Designing a minibinder against a plasmid stabilization protein

Target, plasmid stabilization protein: MKRRHVVLSPEALADLRWIYDTIASAAGNATAMRYIERIEAHCRGLDHASERGTRRDDLRPGLRVIGFERRVTVTFTVESDQVVIFRVFYGGANWEDEL

Starting minibinder: MERKRMSLKEFLEYLKSLGIEIDESVLTDPAYRTVPGIVRIKAGDKTYKLLIIPSPTDPNIVTVYVYEELPGGDYELLEIVDVELQ

Predicted starting complex, target first:
């Protein structure tokens, strides 16, 4: 099975920081850490079998979307040697308006 | 918690004060400019985790969240540090 580098866009990195801050504010730093750990592991796991999720070419050419733990949506594109995580959304609603 | 700013050297000295010695390549790896990292470190009877998130705007900065792992799978946040890599 082909392995790809997983990279995060600058926007996705900012999303992770926002998600950390949001969860830490609501539920504390330990809860935020555990949640970011799981998000990071999920993103890293796209390094193989990368062509997963739902195609959303209507939003952006080549875009794929996959849900994680009901509240997180990961958007990404798959290239020959890498997966680019475009955005990571938290909260479950209306994320398409942020693309 | 207030975020601190440190040079790489200062940050490694901070880690050493916790009993943590790591190769600086753990922080300077080019992957950490585009990919978050999580590093788990045992130092004596304590276990630490570093959550490393690259700056979205400055490739010479990574933000490191320094945690002590506690009994029962809990964590204590010790510091949040913007580390200048160069």
């Amino acid at each position: 099975m082909k392995r790809r580098h997983v990279v995060l866009s600058p926007e996705a990195l900012a999303d992770l920081r926002w998600i950390y801050d949001t969860i830490a504010s609501a539920a504390g730093n330990a809860t935020a850490m555990r949640y970011i750990e799981r998000i990071e592991a999920h993103c890293r796991g796209l390094d193989h079998a990368s062509e997963r999720g739902t195609r959303r070419d209507d939003l952006r050419p080549g875009l794929r979307v996959i849900g994680f733990e009901r509240r997180v949506t990961v958007t990404f594109t798959v290239e020959s040697d890498q997966v680019v995580i475009f955005r990571v959304f938290y909260g479950g609603a209306n994320w398409e308006d942020e693309l | 918690m207030e975020r601190k700013r440190m040079s790489l050297k200062e940050f490694l000295e901070y880690l050493k004060s916790l009993g943590i010695e790591i190769d600086e390549s753990v922080l300077t790896d080019p992957a950490y400019r585009t990919v978050p990292g999580i590093v788990r470190i045992k130092a004596g009877d304590k276990t630490y985790k570093l959550l490393i998130i690259p700056s979205p705007t400055d490739p010479n900065i990574v933000t490191v969240y320094v945690y002590e792992e506690l009994p029962g799978g809990d964590y204590e946040l010790l510091e949040i540090v913007d580390v200048e890599l160069q």

The structures and the effects of every sequence change described here are computational predictions, not measurements.

The first mutant is Y65S. Binder Tyr65, on strand 4, rests against Tyr20 in a helix of the target. Predicted affinity decreases sharply. The mutant cannot be placed on the target with confidence, so its contacts are unknown, but serine is probably too small to stand in for the aromatic ring. The starting design remains the current lead.

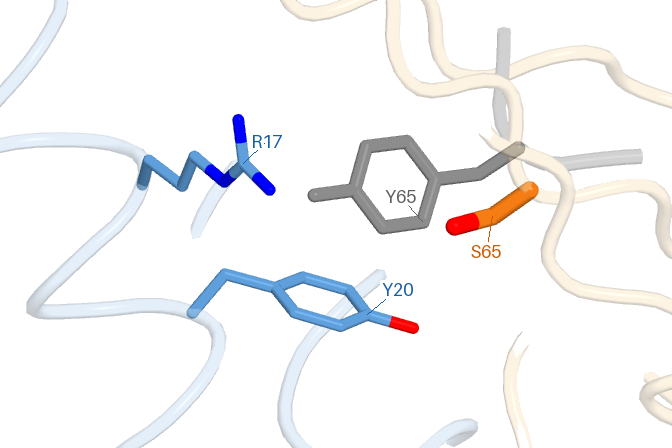
Y65S near target Arg17 and Tyr20, with the old side chain in gray, the new one in orange and target residues in blue. Each close-up shows one of several predicted models, with close polar atoms joined by dashes; the text counts only contacts that most of the models share.

In R3E+Y67V, the binder gives up a loop arginine lying near the like-charged target Arg17, and a strand 4 tyrosine that hydrogen-bonds to target Tyr20 and covers Tyr20, Asn29 and Met33. The pair is computed to be unfavorable. Binder Glu3 forms a salt bridge with target Arg17, but Val67 only grazes target Tyr20, and strand 5 loses polar links to target Arg34 and Glu37. The lost packing may outweigh the improved charge pairing.

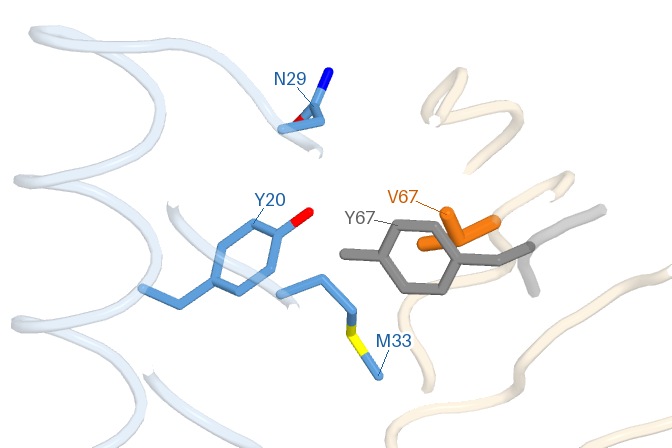
Y67V with target Tyr20, Asn29 and Met33.

P36F replaces a binder loop proline that lies against target Leu8 and Leu13. Predicted affinity increases, and this mutant becomes the current lead. The phenylalanine keeps the contact with target Leu8 and reaches Leu16 and Glu40 in place of Leu13. Its larger ring probably buries more nonpolar surface where the target's strand meets its helices.

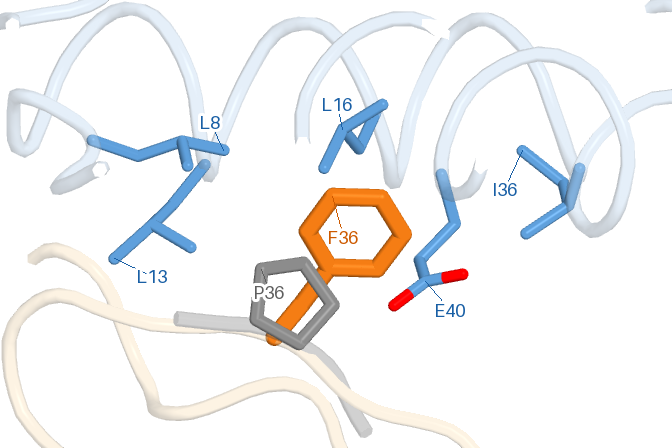
P36F among target Leu8, Leu13, Leu16, Ile36 and Glu40.

Next comes K49L+S55D+T63W. Binder Lys49, on strand 3, touches target Met33 and forms a salt bridge with Glu37. The binder's loop residue Ser55 brushes target Arg17, to which Thr63 on strand 4 makes a hydrogen bond. The combination is computed to be strongly unfavorable. The leucine retains only target Met33, the aspartate finds no stable partner, and the tryptophan leans on target Arg17 without the hydrogen bond. Trading polar pairings for nonpolar bulk is a plausible cause, though no replacement can be singled out.

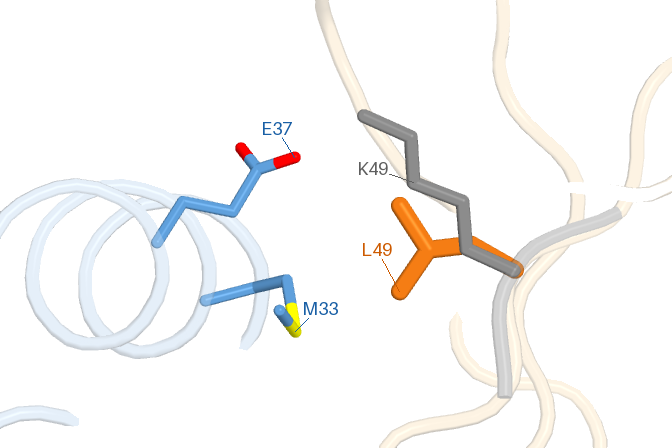
K49L beside target Met33 and Glu37.

T34N alters a binder loop residue that sits against target Val7 and shares a backbone hydrogen bond with Leu8. Predicted affinity is essentially unchanged, and the current lead is kept. Asparagine preserves both interactions, which is reasonable because a bond between backbones does not require a particular side chain.

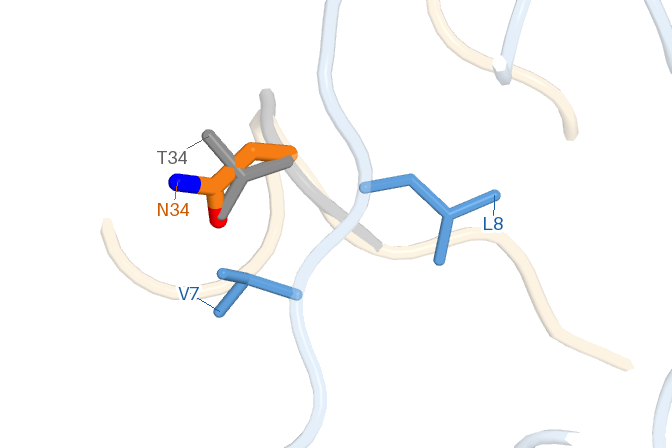
T34N alongside target Val7 and Leu8.

R33D+T34E+T63E introduces acidic side chains. In the current lead, binder loop residue Arg33 skims target Leu13, Thr34 holds target Val7 and Leu8, and Thr63 bonds to target Arg17. A large decrease in predicted affinity follows. Binder Glu63 makes a salt bridge with target Arg17, but neither Asp33 nor Glu34 stays in contact with the target. Releasing this loop from the target's strand may cost more than the new ion pair returns.

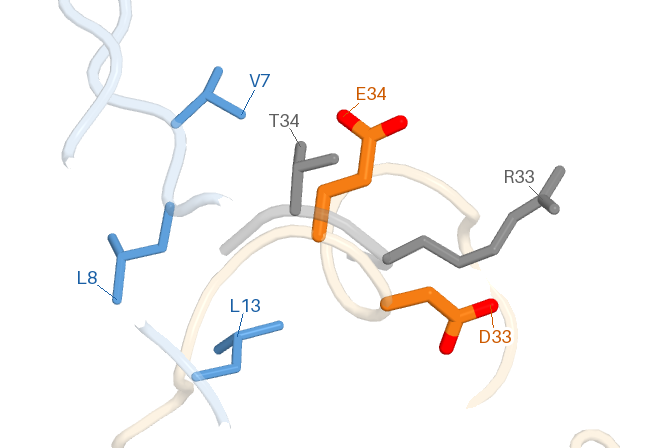
T34E and R33D with target Val7, Leu8 and Leu13.

K49H changes only the binder lysine that lies on target Met33 and pairs with Glu37. Predicted affinity decreases steeply. Histidine still touches target Met33, but the salt bridge is gone. Shorter and mostly neutral, it lacks the pairing just as leucine did, which suggests that this position needs a long, positively charged side chain.

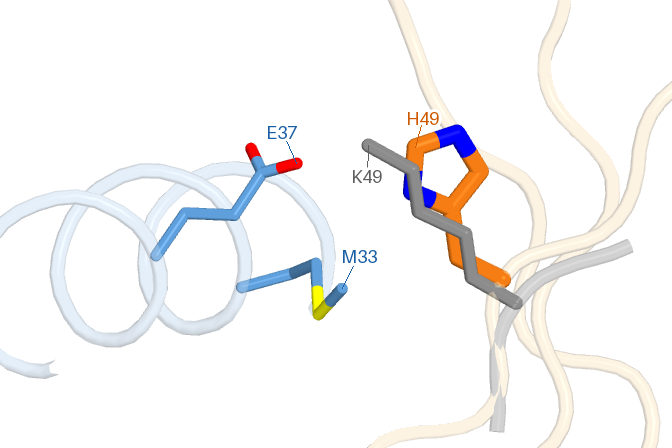
K49H with target Met33 and Glu37.

Both replacements in T63S+Y67S fall on binder strand 4. Thr63 bonds to target Arg17, while Tyr67 hydrogen-bonds to target Tyr20 and the Asn29 backbone and lies over Asn29 and Met33. This mutant is computed to be highly unfavorable. Binder Ser63 keeps its hydrogen bond, whereas Ser67 hardly reaches target Met33. As with valine earlier, removal of the ring at position 67 is the likelier cause, though neither mutant isolates it.

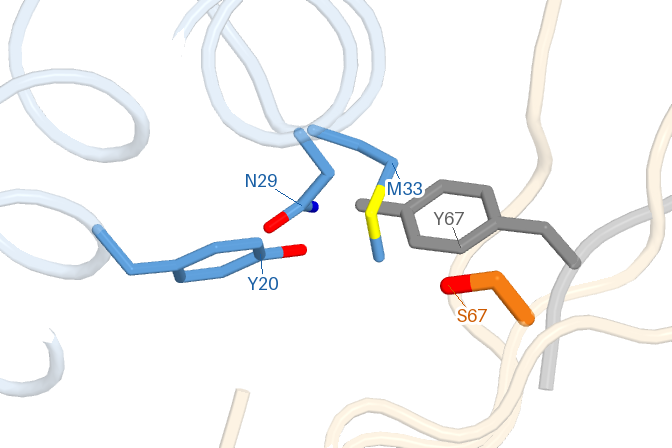
Y67S near target Tyr20, Asn29 and Met33.

D74S removes the aspartate on binder strand 5 that forms a salt bridge with target Arg34. Predicted affinity decreases greatly. Serine makes only glancing contact with target Ala30 and Arg34, and farther away binder Ile53 and Pro56 lose their hold on target Arg17. A firm polar partner for target Arg34 appears to matter.

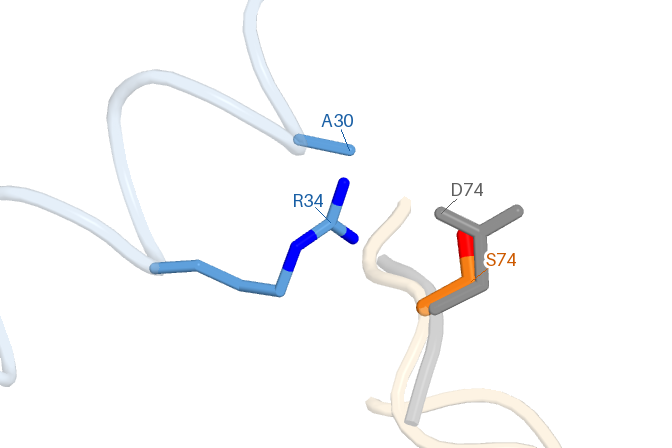
D74S beside target Ala30 and Arg34.

With I53Y, the change is on binder strand 3, where the isoleucine rests on target Arg17 and bonds to it through the backbone. The replacement is computed to be unfavorable. The tyrosine spreads across target Leu16, Arg17 and Tyr20, but binder Thr34, Leu51 and Pro56 lose their packing against target Val7, Ile36 and Pro10, respectively. The bulky ring may gain local contact at the expense of the wider fit.

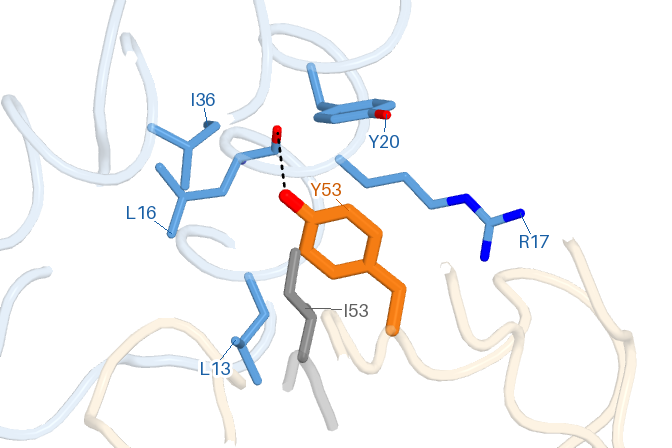
I53Y among target Leu13, Leu16, Arg17, Tyr20 and Ile36.

T34N+Y65F involves the binder threonine at target Val7 and Leu8 and the tyrosine at target Tyr20. Predicted affinity decreases. Binder Phe65 still meets target Tyr20, but the loop sits differently, with Asn34 touching and hydrogen-bonding to target Glu40. Since T34N alone was neutral, suspicion falls on the missing hydroxyl at position 65 or on the combination, although the contacts there do not show why.

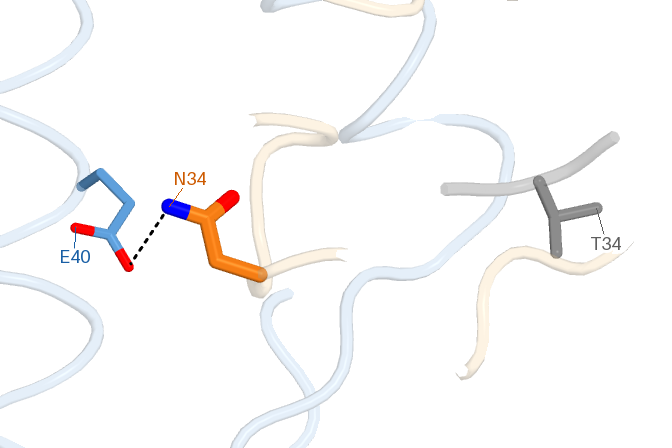
T34N near target Glu40, with the old binder superimposed on the new pose.

R3K+T34N+V35T is confined to binder loops: Arg3 lies near target Arg17, Thr34 engages target Val7 and Leu8, and Val35 just reaches target Val6. The set is computed to be favorable and joins P36F in the current lead. Binder Lys3 still faces a like charge, Asn34 keeps the threonine's interactions, and Thr35 lightly touches target Val6, Leu8 and Leu13. Binder Ile38 adds contact with target Glu40. These small differences do not clearly explain the gain, and the credit belongs to the set as a whole.

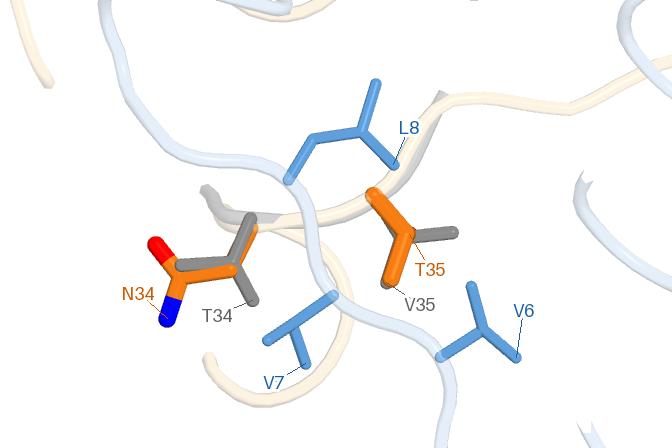
T34N and V35T along target Val6, Leu8 and the intervening Val7.

F36Y adds a hydroxyl to the binder ring that now sits among target Leu8, Leu16, Glu40 and Cys43. Predicted affinity decreases markedly. The tyrosine keeps much of that packing, reaches target Ile36, and hydrogen-bonds to the target's Glu40 backbone, while its own backbone bonds to target Arg44. Binder Ile38 loses target Glu40. One possible explanation is that a polar group is costly to accommodate in this largely nonpolar site, even when it finds a partner.

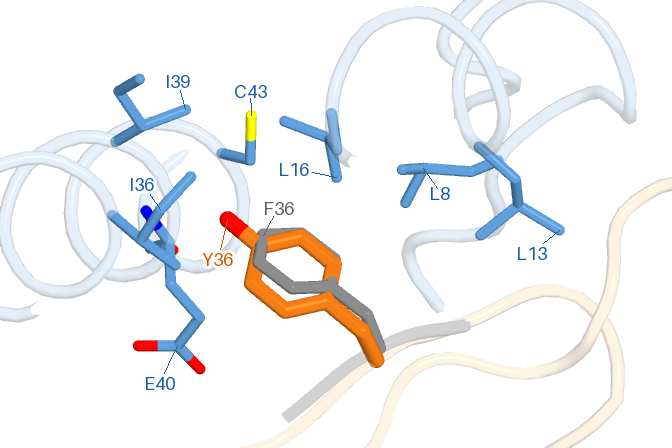
F36Y among target Leu8, Leu13, Leu16, Ile36, Ile39, Glu40 and Cys43.

In R33F+P56F, phenylalanines replace two binder loop residues: Arg33, which skims target Leu13, and Pro56, which lies on target Pro10 and Ala14. The pair is computed to be very unfavorable. Binder Phe33 remains peripheral, and Phe56 shifts onto target Leu13 and Ala14. Binder Asn34 loses target Val7, and Ile38 loses target Glu37 and Glu40. The compact, rigid proline may help seat the binder, but it is not tested alone.

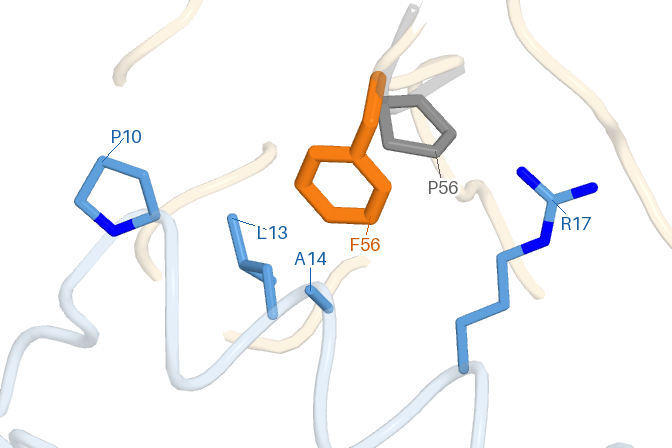
P56F with target Pro10, Leu13, Ala14 and Arg17, the old binder overlaid on the new pose.

G37R+Y67F changes a glycine on binder strand 2 that scarcely meets target Glu40, and the tyrosine that covers target Asn29 and Met33 while bonding to Tyr20 and the Asn29 backbone. Predicted affinity increases, so both replacements enter the current lead. Binder Arg37 has no persistent target contact. Phe67 gives up the hydrogen bonds but nestles against target Tyr20, Asn29 and Met33. The ring thus seems more important than its hydroxyl, although the arginine could contribute indirectly.

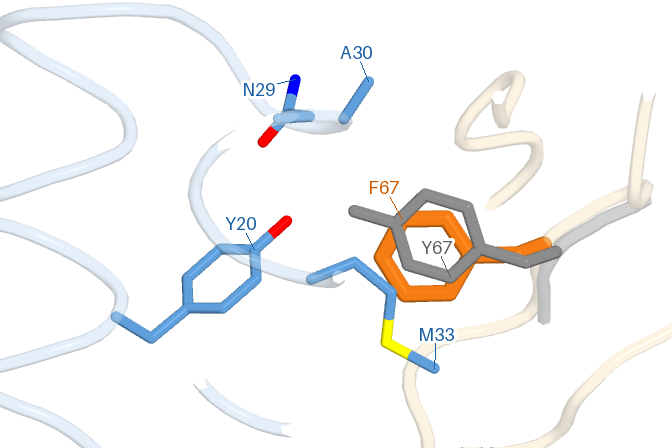
Y67F with target Tyr20, Asn29, Ala30 and Met33.

N34Y+Y75L+L77V touches a binder loop and strand 5. Asn34 engages target Val7 and Leu8, Tyr75 spans target Ala30, Met33, Arg34 and Glu37 with a hydrogen bond to the last, and Leu77 rests on target Asn29. The mutant is computed to be unfavorable. Binder Tyr34 preserves the loop contacts, but Leu75 draws back to target Asn29, Ala30 and Met33, and Val77 only brushes target Tyr20 and Asn29. The shorter strand 5 side chains are the probable cause.

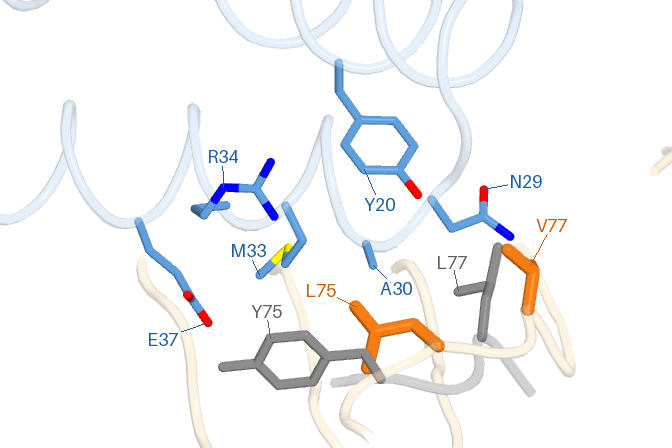
Y75L and L77V near target Tyr20, Asn29, Ala30, Met33, Arg34 and Glu37.

Y75L alone replaces the same binder tyrosine, which stretches along the target helix from Ala30 to Glu37. Predicted affinity decreases here too. Leucine again contacts target Asn29, Ala30 and Met33, with a backbone hydrogen bond to Asn29, and misses Arg34 and Glu37. This replacement is therefore costly by itself, probably because it lacks the tyrosine's reach and hydroxyl.

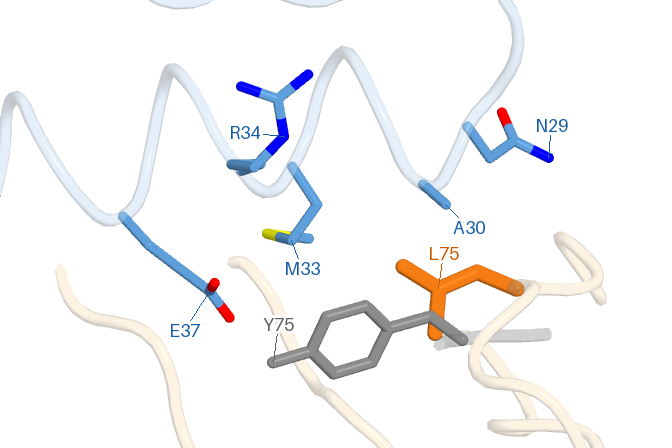
Y75L with target Asn29, Ala30, Met33, Arg34 and Glu37.

I53D+P54Y changes neighbors on binder strand 3 whose backbones both bond to target Arg17. The isoleucine also lies against that arginine, and the proline against target Leu13. The pair is computed to be strongly unfavorable. Binder Asp53 gains a salt bridge with target Arg17, but Tyr54 makes no lasting contact and Asn34 lets go of target Val7 and Leu8. Losing the proline's fit and disturbing the loop may overwhelm the added attraction.

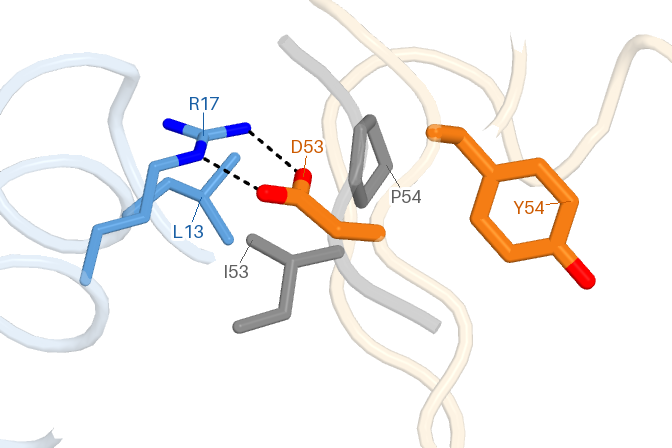
I53D and P54Y beside target Leu13 and Arg17.

L51F+D74T replaces the binder's strand 3 leucine, which touches target Met33 and Ile36, and the aspartate paired with target Arg34. Predicted affinity stays about level, and the current lead is retained. Binder Phe51 adds target Tyr20 to the leucine's contacts, and Thr74 holds target Arg34 through a hydrogen bond. The contrast with D74S suggests that this bond partly substitutes for the salt bridge, that the added packing compensates, or both.

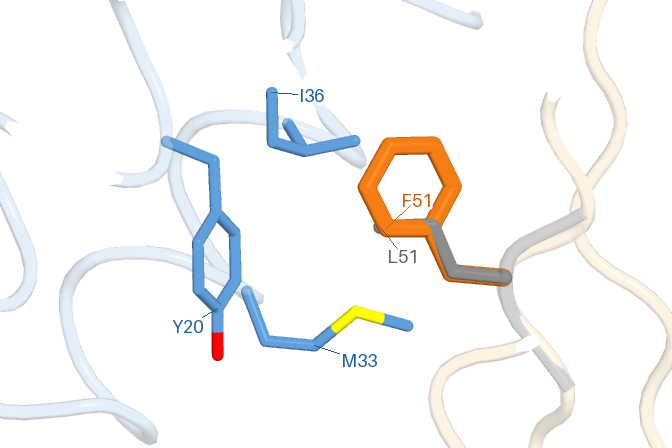
L51F with target Tyr20, Met33 and Ile36.

The best design overall is the one reached with G37R+Y67F. It carries R3K+T34N+V35T+P36F+G37R+Y67F relative to the start, its predicted affinity is much higher, and its interface is modelled with confidence.

Final minibinder: MEKKRMSLKEFLEYLKSLGIEIDESVLTDPAYRNTFRIVRIKAGDKTYKLLIIPSPTDPNIVTVYVFEELPGGDYELLEIVDVELQ

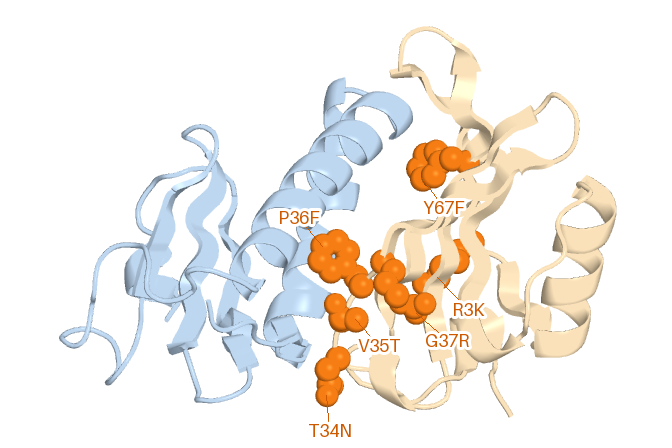
The whole final complex, with the target in pale blue, the binder in pale orange and side chains that differ from the start as orange spheres.

The predictions favor a binder that lays aromatic rings along this target's helices. Binder position 36 prefers phenylalanine, to both proline and tyrosine, against target Leu8, Leu16 and Glu40. Position 67 suits a ring over target Tyr20, Asn29 and Met33, with no hydroxyl needed. Tyrosine is preferred at binder position 65, against target Tyr20, and at 75, where it reaches target Glu37. Binder Ile38 and Leu51 supply nonpolar packing around target Met33.

Around this core, the predictions favor binder Lys49 opposite target Glu37, and a side chain at 74, such as aspartate, that can engage target Arg34. They also favor keeping binder Ile53, Pro54 and Thr63 around target Arg17, and Pro56 on target Pro10 and Ala14. Binder position 34 accepts threonine or asparagine, with its backbone bonded to target Leu8. The changes to avoid are shrinking the aromatic residues, removing the charge at 49, adding bulky rings at 53, 54 or 56, and making the loop at 33 and 34 acidic, though several of these were seen only in combination. A new salt bridge to target Arg17 never came with a predicted gain, so an added contact should be weighed against what the rest of the interface loses.